Side-chain substitutions in a minibinder against an MPN domain-containing protein

The target is an MPN domain-containing protein from Pseudomonadota.

Target sequence: MAIQLERTLVNRILAHAQQTPEQEVCGLVGAGNGVARSVYAVKNVAAQADRLFAMDPQQQIDAMRRMRDSGEELFAIYHSHPHAPAVPSATDLQQAAYPAALYLIISLNTRGVLEMQGYRLRGQQVEAVELEMGGD

Starting binder sequence: MDALAIMYAKVIEKLLKEDPYAAEDIKILLPQWMNQIKNSVSEEEYEKYKKQFKEIADKYKDRLTDEEVKELIEKYLN

All structures and binding effects described here are predictions, as none of these binders has been made or assayed.

1. The mutant M1I/N35S is expected to be a weaker binder than the starting design, which remains the reference. Binder position 1 has no lasting contact with the target in either form. N35, in the binder's second helix, hydrogen bonds to the backbone of target Q94 and lies against Q95, whereas serine only grazes target Q94 and A97. The shorter reach probably matters, although the two substitutions are not tested separately.

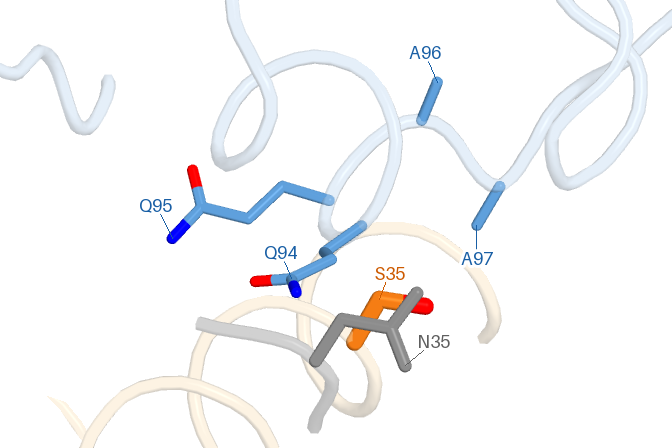
N35S is shown near target Q94, Q95 and A97, with the old side chain gray, the new one orange and target residues blue. These views use one predicted model apiece and draw its polar contacts as dashes; only those that persist from model to model count as bonds in the text.

2. I28L, in the second helix, is disfavored by the calculation. Both isomers rest against target M64 and Y98, and the mutant even adds a salt bridge and a hydrogen bond elsewhere. The contacts do not explain the loss.

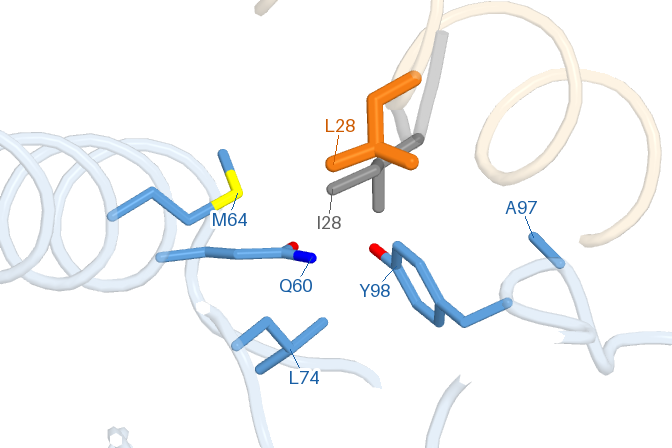
I28L is shown with target M64, L74 and Y98.

3. M1Y/Q36V gives a predicted loss. Y1 finds a contact with target A47. In the second helix, Q36 hydrogen bonds to the backbone of target F53 and touches A54 and Q95, but valine keeps only the Q95 contact. Giving up the long, polar side chain may outweigh anything the tyrosine adds.

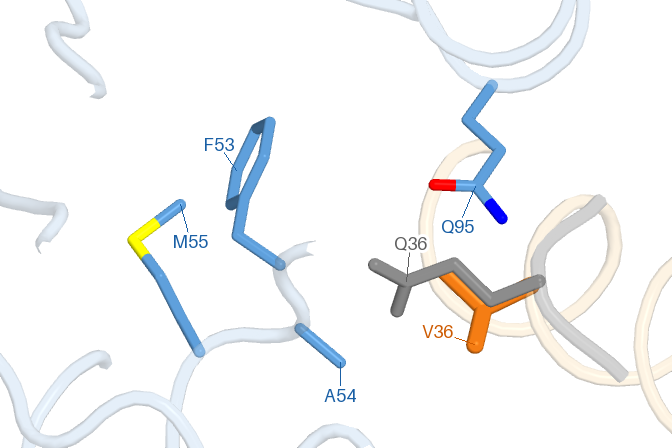
Q36V appears beside target F53, A54 and Q95.

4. L29S is predicted to stabilize the complex and becomes the reference. The second-helix leucine presses against target Q60, I61 and M64, while serine just brushes Q60, I61 and Y98. Nearby, binder D25 reaches target I61, and binder E18 replaces D19 in a salt bridge to target R65. A smaller residue may let the helices settle more comfortably onto the target.

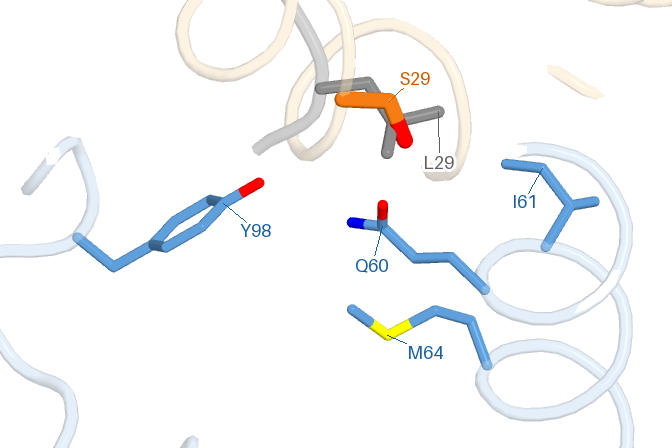
L29S is drawn among target Q60, I61, M64 and Y98.

5. E18Y leaves predicted binding essentially unchanged and is not kept. This first-helix position loses its salt bridge to target R65, and tyrosine finds no stable partner. Either the bridge is worth little or new contacts, such as binder Y21 against target R68, make up for it.

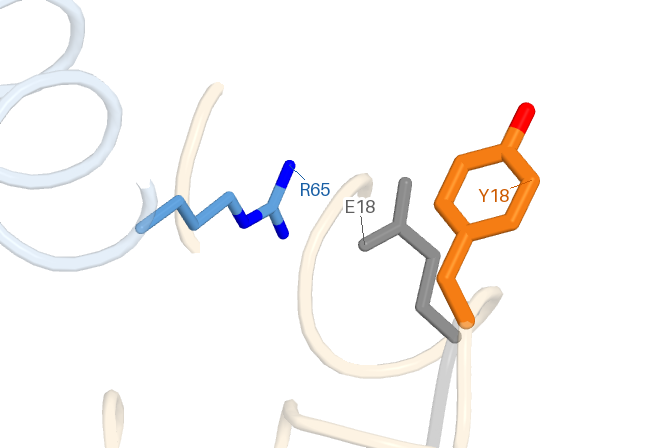
E18Y is shown with target R65.

6. L15R/A22D/I28W is far inferior by the score. In the first helix, R15 retains leucine's contact with target I61 and pairs with D62, but brings its positive charge close to target R65. D22 forms a salt bridge to that arginine, which alanine hardly reached, and W28 keeps isoleucine's partners, target M64 and Y98. Charge repulsion or the bulk of tryptophan could be responsible.

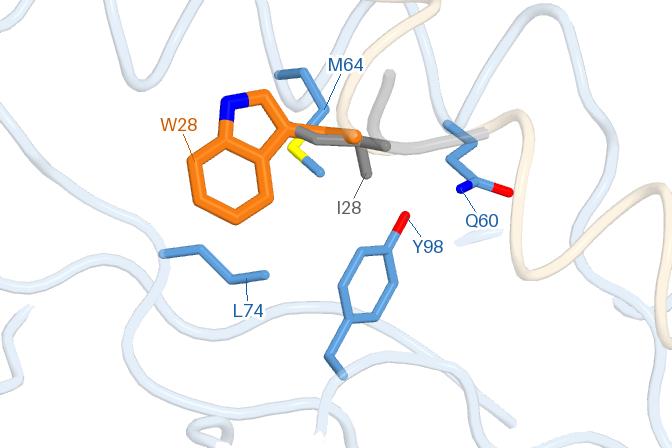
I28W appears with target M64, L74 and Y98.

7. The calculation strongly disfavors L15D/I28N/Q32I. D15 still touches target I61 and adds a salt bridge to R65. In the second helix, N28 no longer packs against target Y98, and I32 cannot make glutamine's hydrogen bonds to target Q60 and Y98. One plausible cost is stripping water from polar groups at binder positions 15 and 28, which face nonpolar side chains.

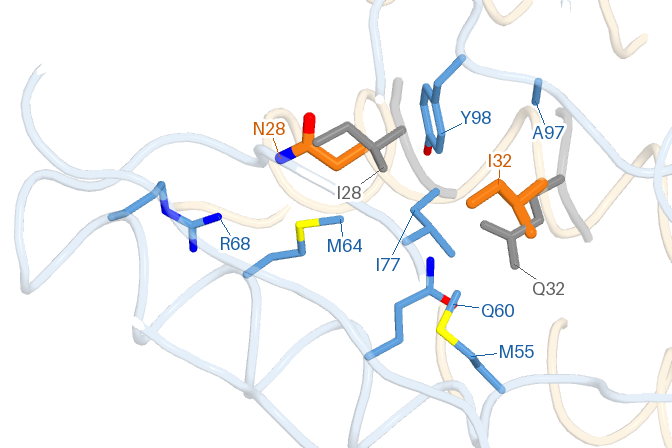
Q32I and I28N are shown near target Q60, M64 and Y98.

8. Y8S/N39Q brings a predicted gain, and both substitutions are carried forward. S8, in the first helix, keeps tyrosine's contact with target P57, which binder L4 now also reaches. In the second helix, Q39 gives up a hydrogen bond to the backbone of target Q94 but lies along both Q94 and Q95. Less bulk at one site or longer reach at the other may account for the gain.

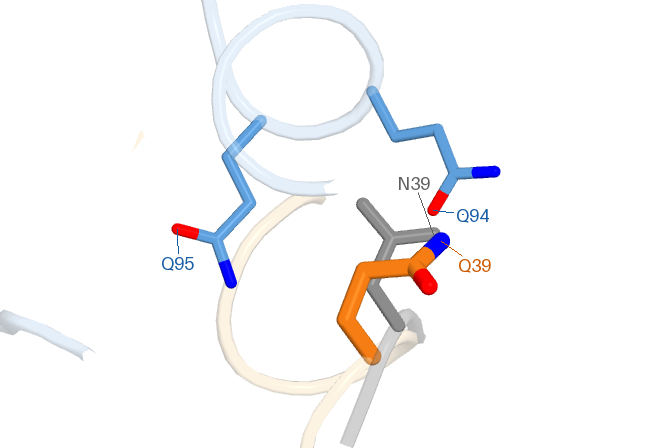
N39Q is drawn beside target Q94 and Q95.

9. M7I/W33L is about level with the reference by the score and is set aside. In the first helix, I7 keeps methionine's contact with target P57 but loses V45. In the second, L33 covers target P57 and I61, as tryptophan does, and adds Q60. The large aromatic ring appears dispensable.

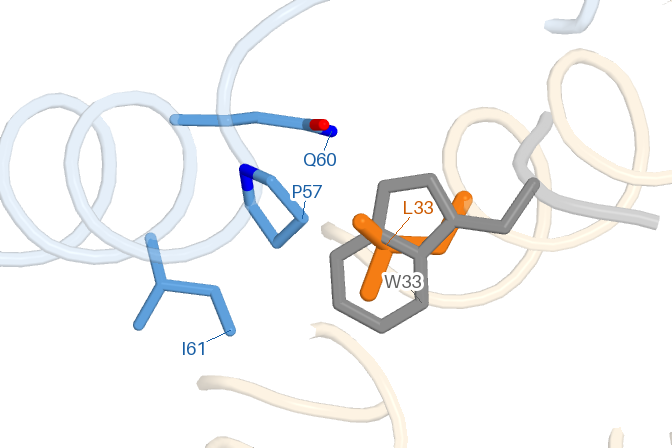
W33L is shown with target P57, Q60 and I61.

10. P31L is expected to be a much weaker binder. Leucine sits against target A97, which the second-helix proline only skims, while the hydrogen bond from binder S29 to target Q60 disappears. Proline constrains the backbone and may give this helix a shape that suits the target.

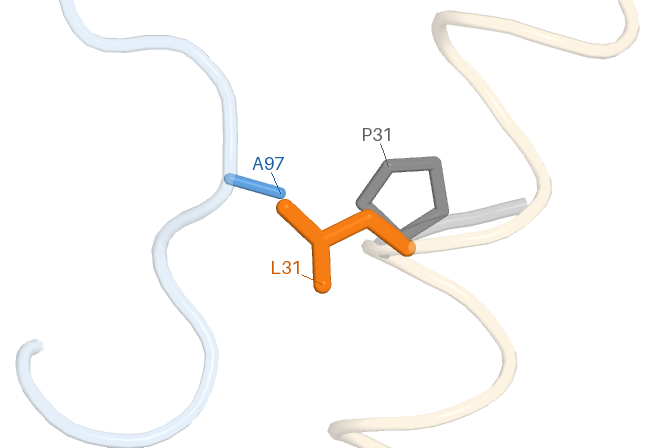
P31L appears next to target A97.

11. V11Y is predicted to destabilize the complex greatly. The first-helix valine touches target P57 and Q58, whereas tyrosine lies over Q58 and I61. Binder S8 also loses target P57, and binder D25 loses target M64, suggesting that the ring is too large to fit without displacing other residues.

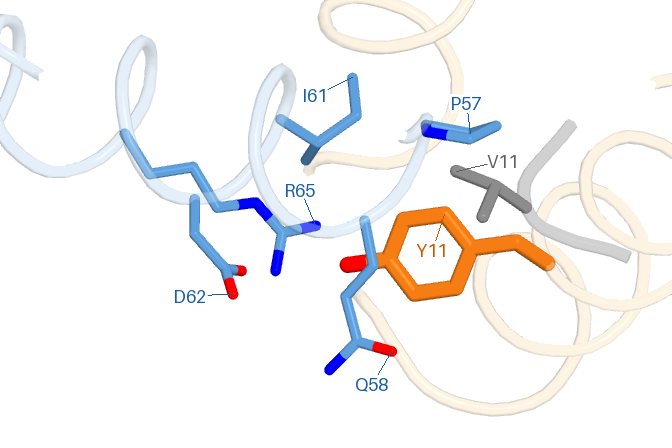
V11Y is drawn with target P57, Q58 and I61.

12. A large predicted loss follows from L15F. Phenylalanine keeps the contact with target I61 and extends to R65, which loses its salt bridges to binder E18 and D25 and pairs with D19 instead. The hydrogen bond of binder S29 is lost too. The ring probably crowds a site that leucine fills adequately.

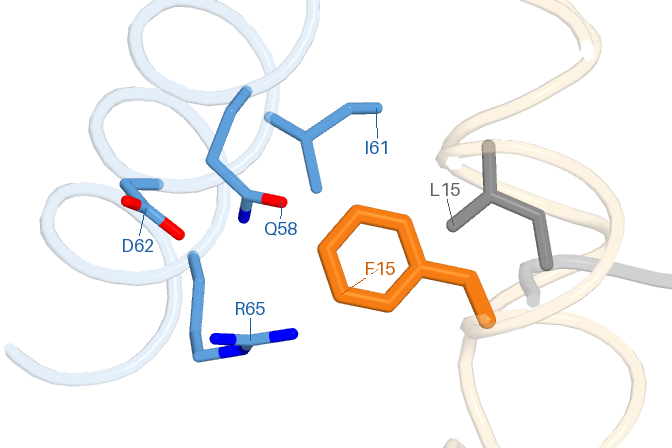
L15F is shown near target I61 and R65.

13. Q32M is favored by the calculation and becomes the reference. Glutamine's hydrogen bonds to target Q60 and Y98 disappear, but methionine stays against Y98 and reaches target I77, while binder I28 gains target L74. A flexible, nonpolar chain seems to suit this hydrophobic patch better than an amide does.

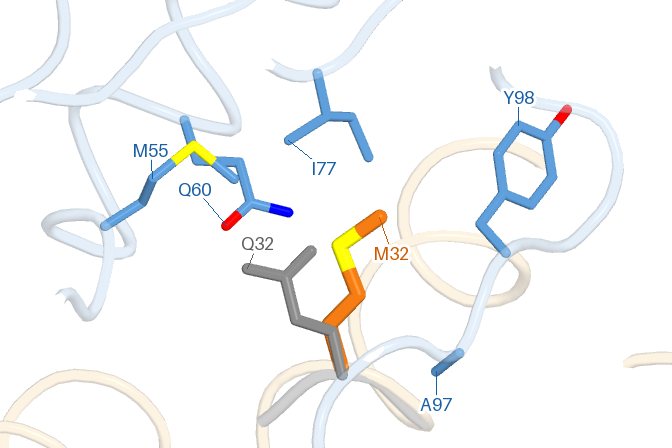
Q32M appears among target Q60, I77 and Y98.

14. I12M/D25I is inferior by the score. Binder position 12 makes no persistent target contact before or after. In the second helix, D25 forms salt bridges to target R65 and R68 and touches I61 and M64, whereas isoleucine simply rests on M64 and R65. Binder D19 takes over both bridges, so lost charge pairing may not be the whole explanation.

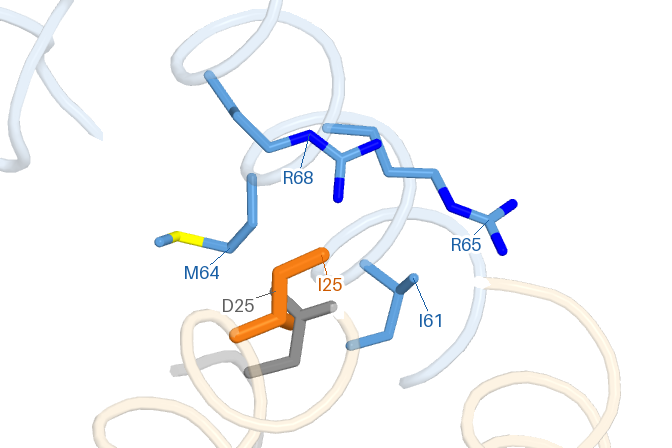
D25I is shown with target M64, R65 and R68.

15. D25I/S29V is predicted to destabilize the complex. I25 again trades salt bridges for packing against target M64 and R65. Valine touches target Q60 and I61 but lacks serine's hydrogen bond to Q60. Together with mutant 4, this suggests that binder position 29 prefers a small polar residue, though D25I may share the cost.

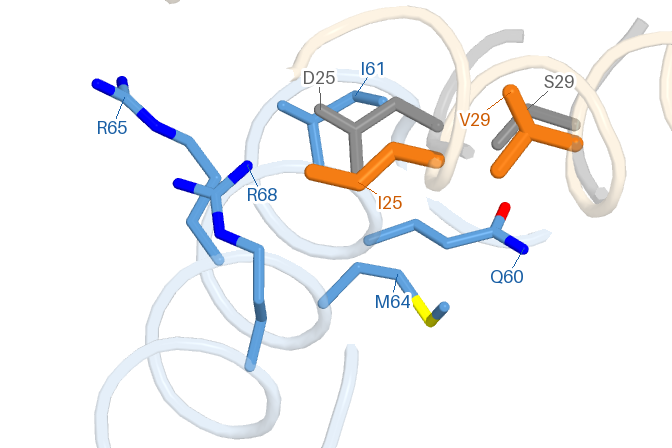
D25I and S29V are drawn with target Q60, I61, M64 and R65.

16. W33Q is expected to be a weaker binder. Glutamine retains the contact with target P57 and the hydrogen bond to Q60, and adds another to the P57 backbone. It loses tryptophan's packing against target Q60 and I61, and in this setting the extra hydrogen bond apparently does not compensate.

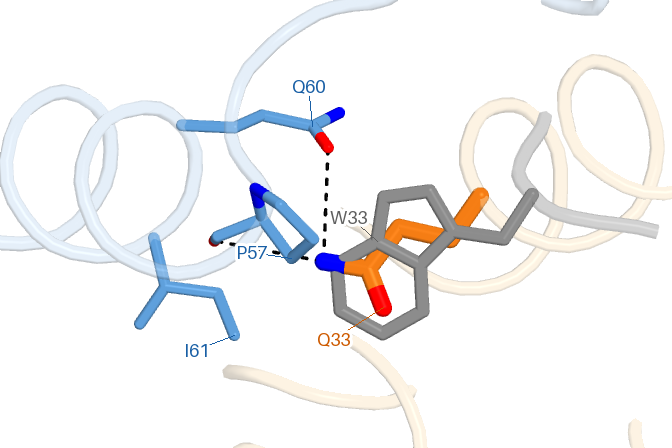
W33Q appears beside target P57, Q60 and I61.

17. V11A/D25I/W33Q is superior by the score, and all three substitutions enter the reference. A11 keeps valine's contacts with target P57 and Q58. I25 lies against target M64, R65 and R68, leaving the salt bridges to binder D19, and Q33 hydrogen bonds as in mutant 16. D25I and W33Q both featured in predicted losses, so their value seems to depend on context. The smaller alanine may let them seat better, but V11A is never tested alone.

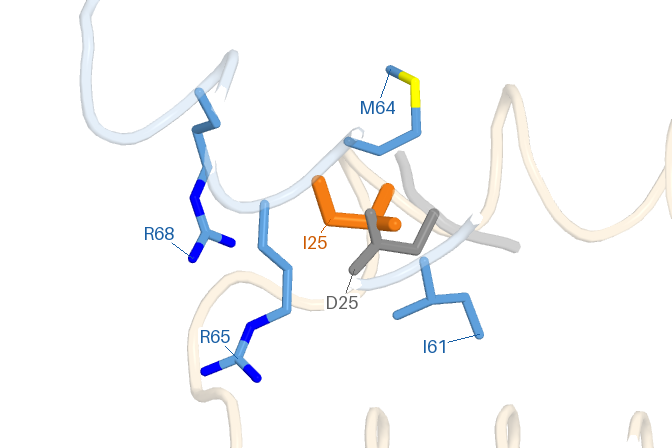
D25I is drawn among target I61, M64, R65 and R68.

18. I28Y/Q39N makes little difference in the calculation and is not adopted. Tyrosine keeps target M64 and Y98, and adds L74 and a backbone hydrogen bond to Y98. N39 exchanges packing against target Q94 and Q95 for a hydrogen bond to Q95. The substitutions may each be neutral, or they may cancel.

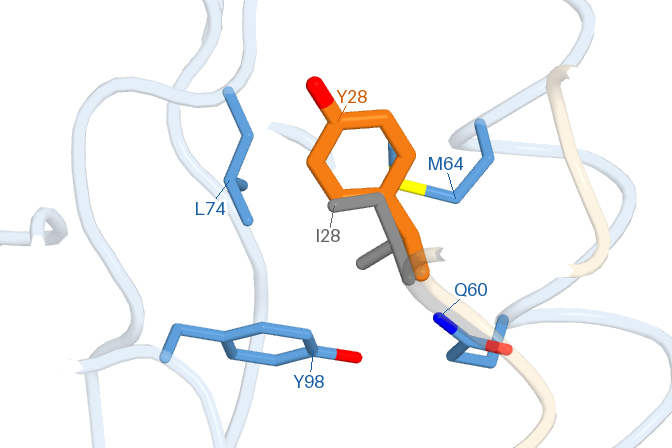
I28Y is shown with target M64, L74 and Y98.

19. A11Q/I28Y/S29R produces a large predicted loss. Q11 loses alanine's contacts with target P57 and Q58, while Y28 behaves as in mutant 18. R29 still hydrogen bonds to target Q60 but now presses on it and on P57. The binder shifts, and its L4 and S8 leave target P57. Added bulk at binder position 11, 29 or both is the likely cause.

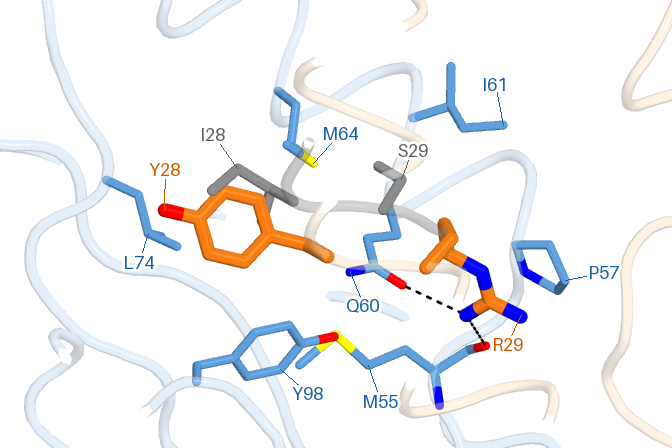
I28Y and S29R appear with target P57, Q60, M64 and Y98.

The best design is mutant 17, which carries Y8S/V11A/D25I/L29S/Q32M/W33Q/N39Q. It is expected to be a much stronger binder than the starting design, and its interface is predicted with confidence.

Final binder sequence: MDALAIMSAKAIEKLLKEDPYAAEIIKISLPMQMNQIKQSVSEEEYEKYKKQFKEIADKYKDRLTDEEVKELIEKYLN

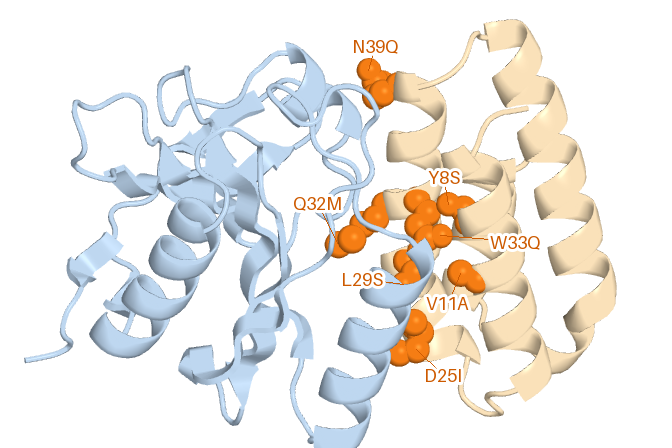
The final complex is shown with the target pale blue, the binder pale orange and side chains that differ from the start as orange spheres.

Against this target, the predictions favor a first helix with small residues at positions 8 and 11, joining L4 and M7 around target P57, and leucine at 15 against target I61. In the second helix they favor nonpolar side chains at 25, 28 and 32 (isoleucine, isoleucine and methionine) over target M64, Y98 and I77, while D19 in the binder's loop pairs with target R65 and R68. Polar binder residues supply the rest: S29 and Q33 hydrogen bond to target Q60, and the amides N35, Q36 and Q39 meet target M55, Q94 and Q95. Binder I25 and Q33 are favored only when introduced together with A11.

The predictions argue against large residues at binder positions 11 and 29, phenylalanine at 15, and leucine at 28 or in place of P31. Charges at 15 and shorter side chains at 35 and 36 also look unfavorable, although that evidence comes only from combined substitutions.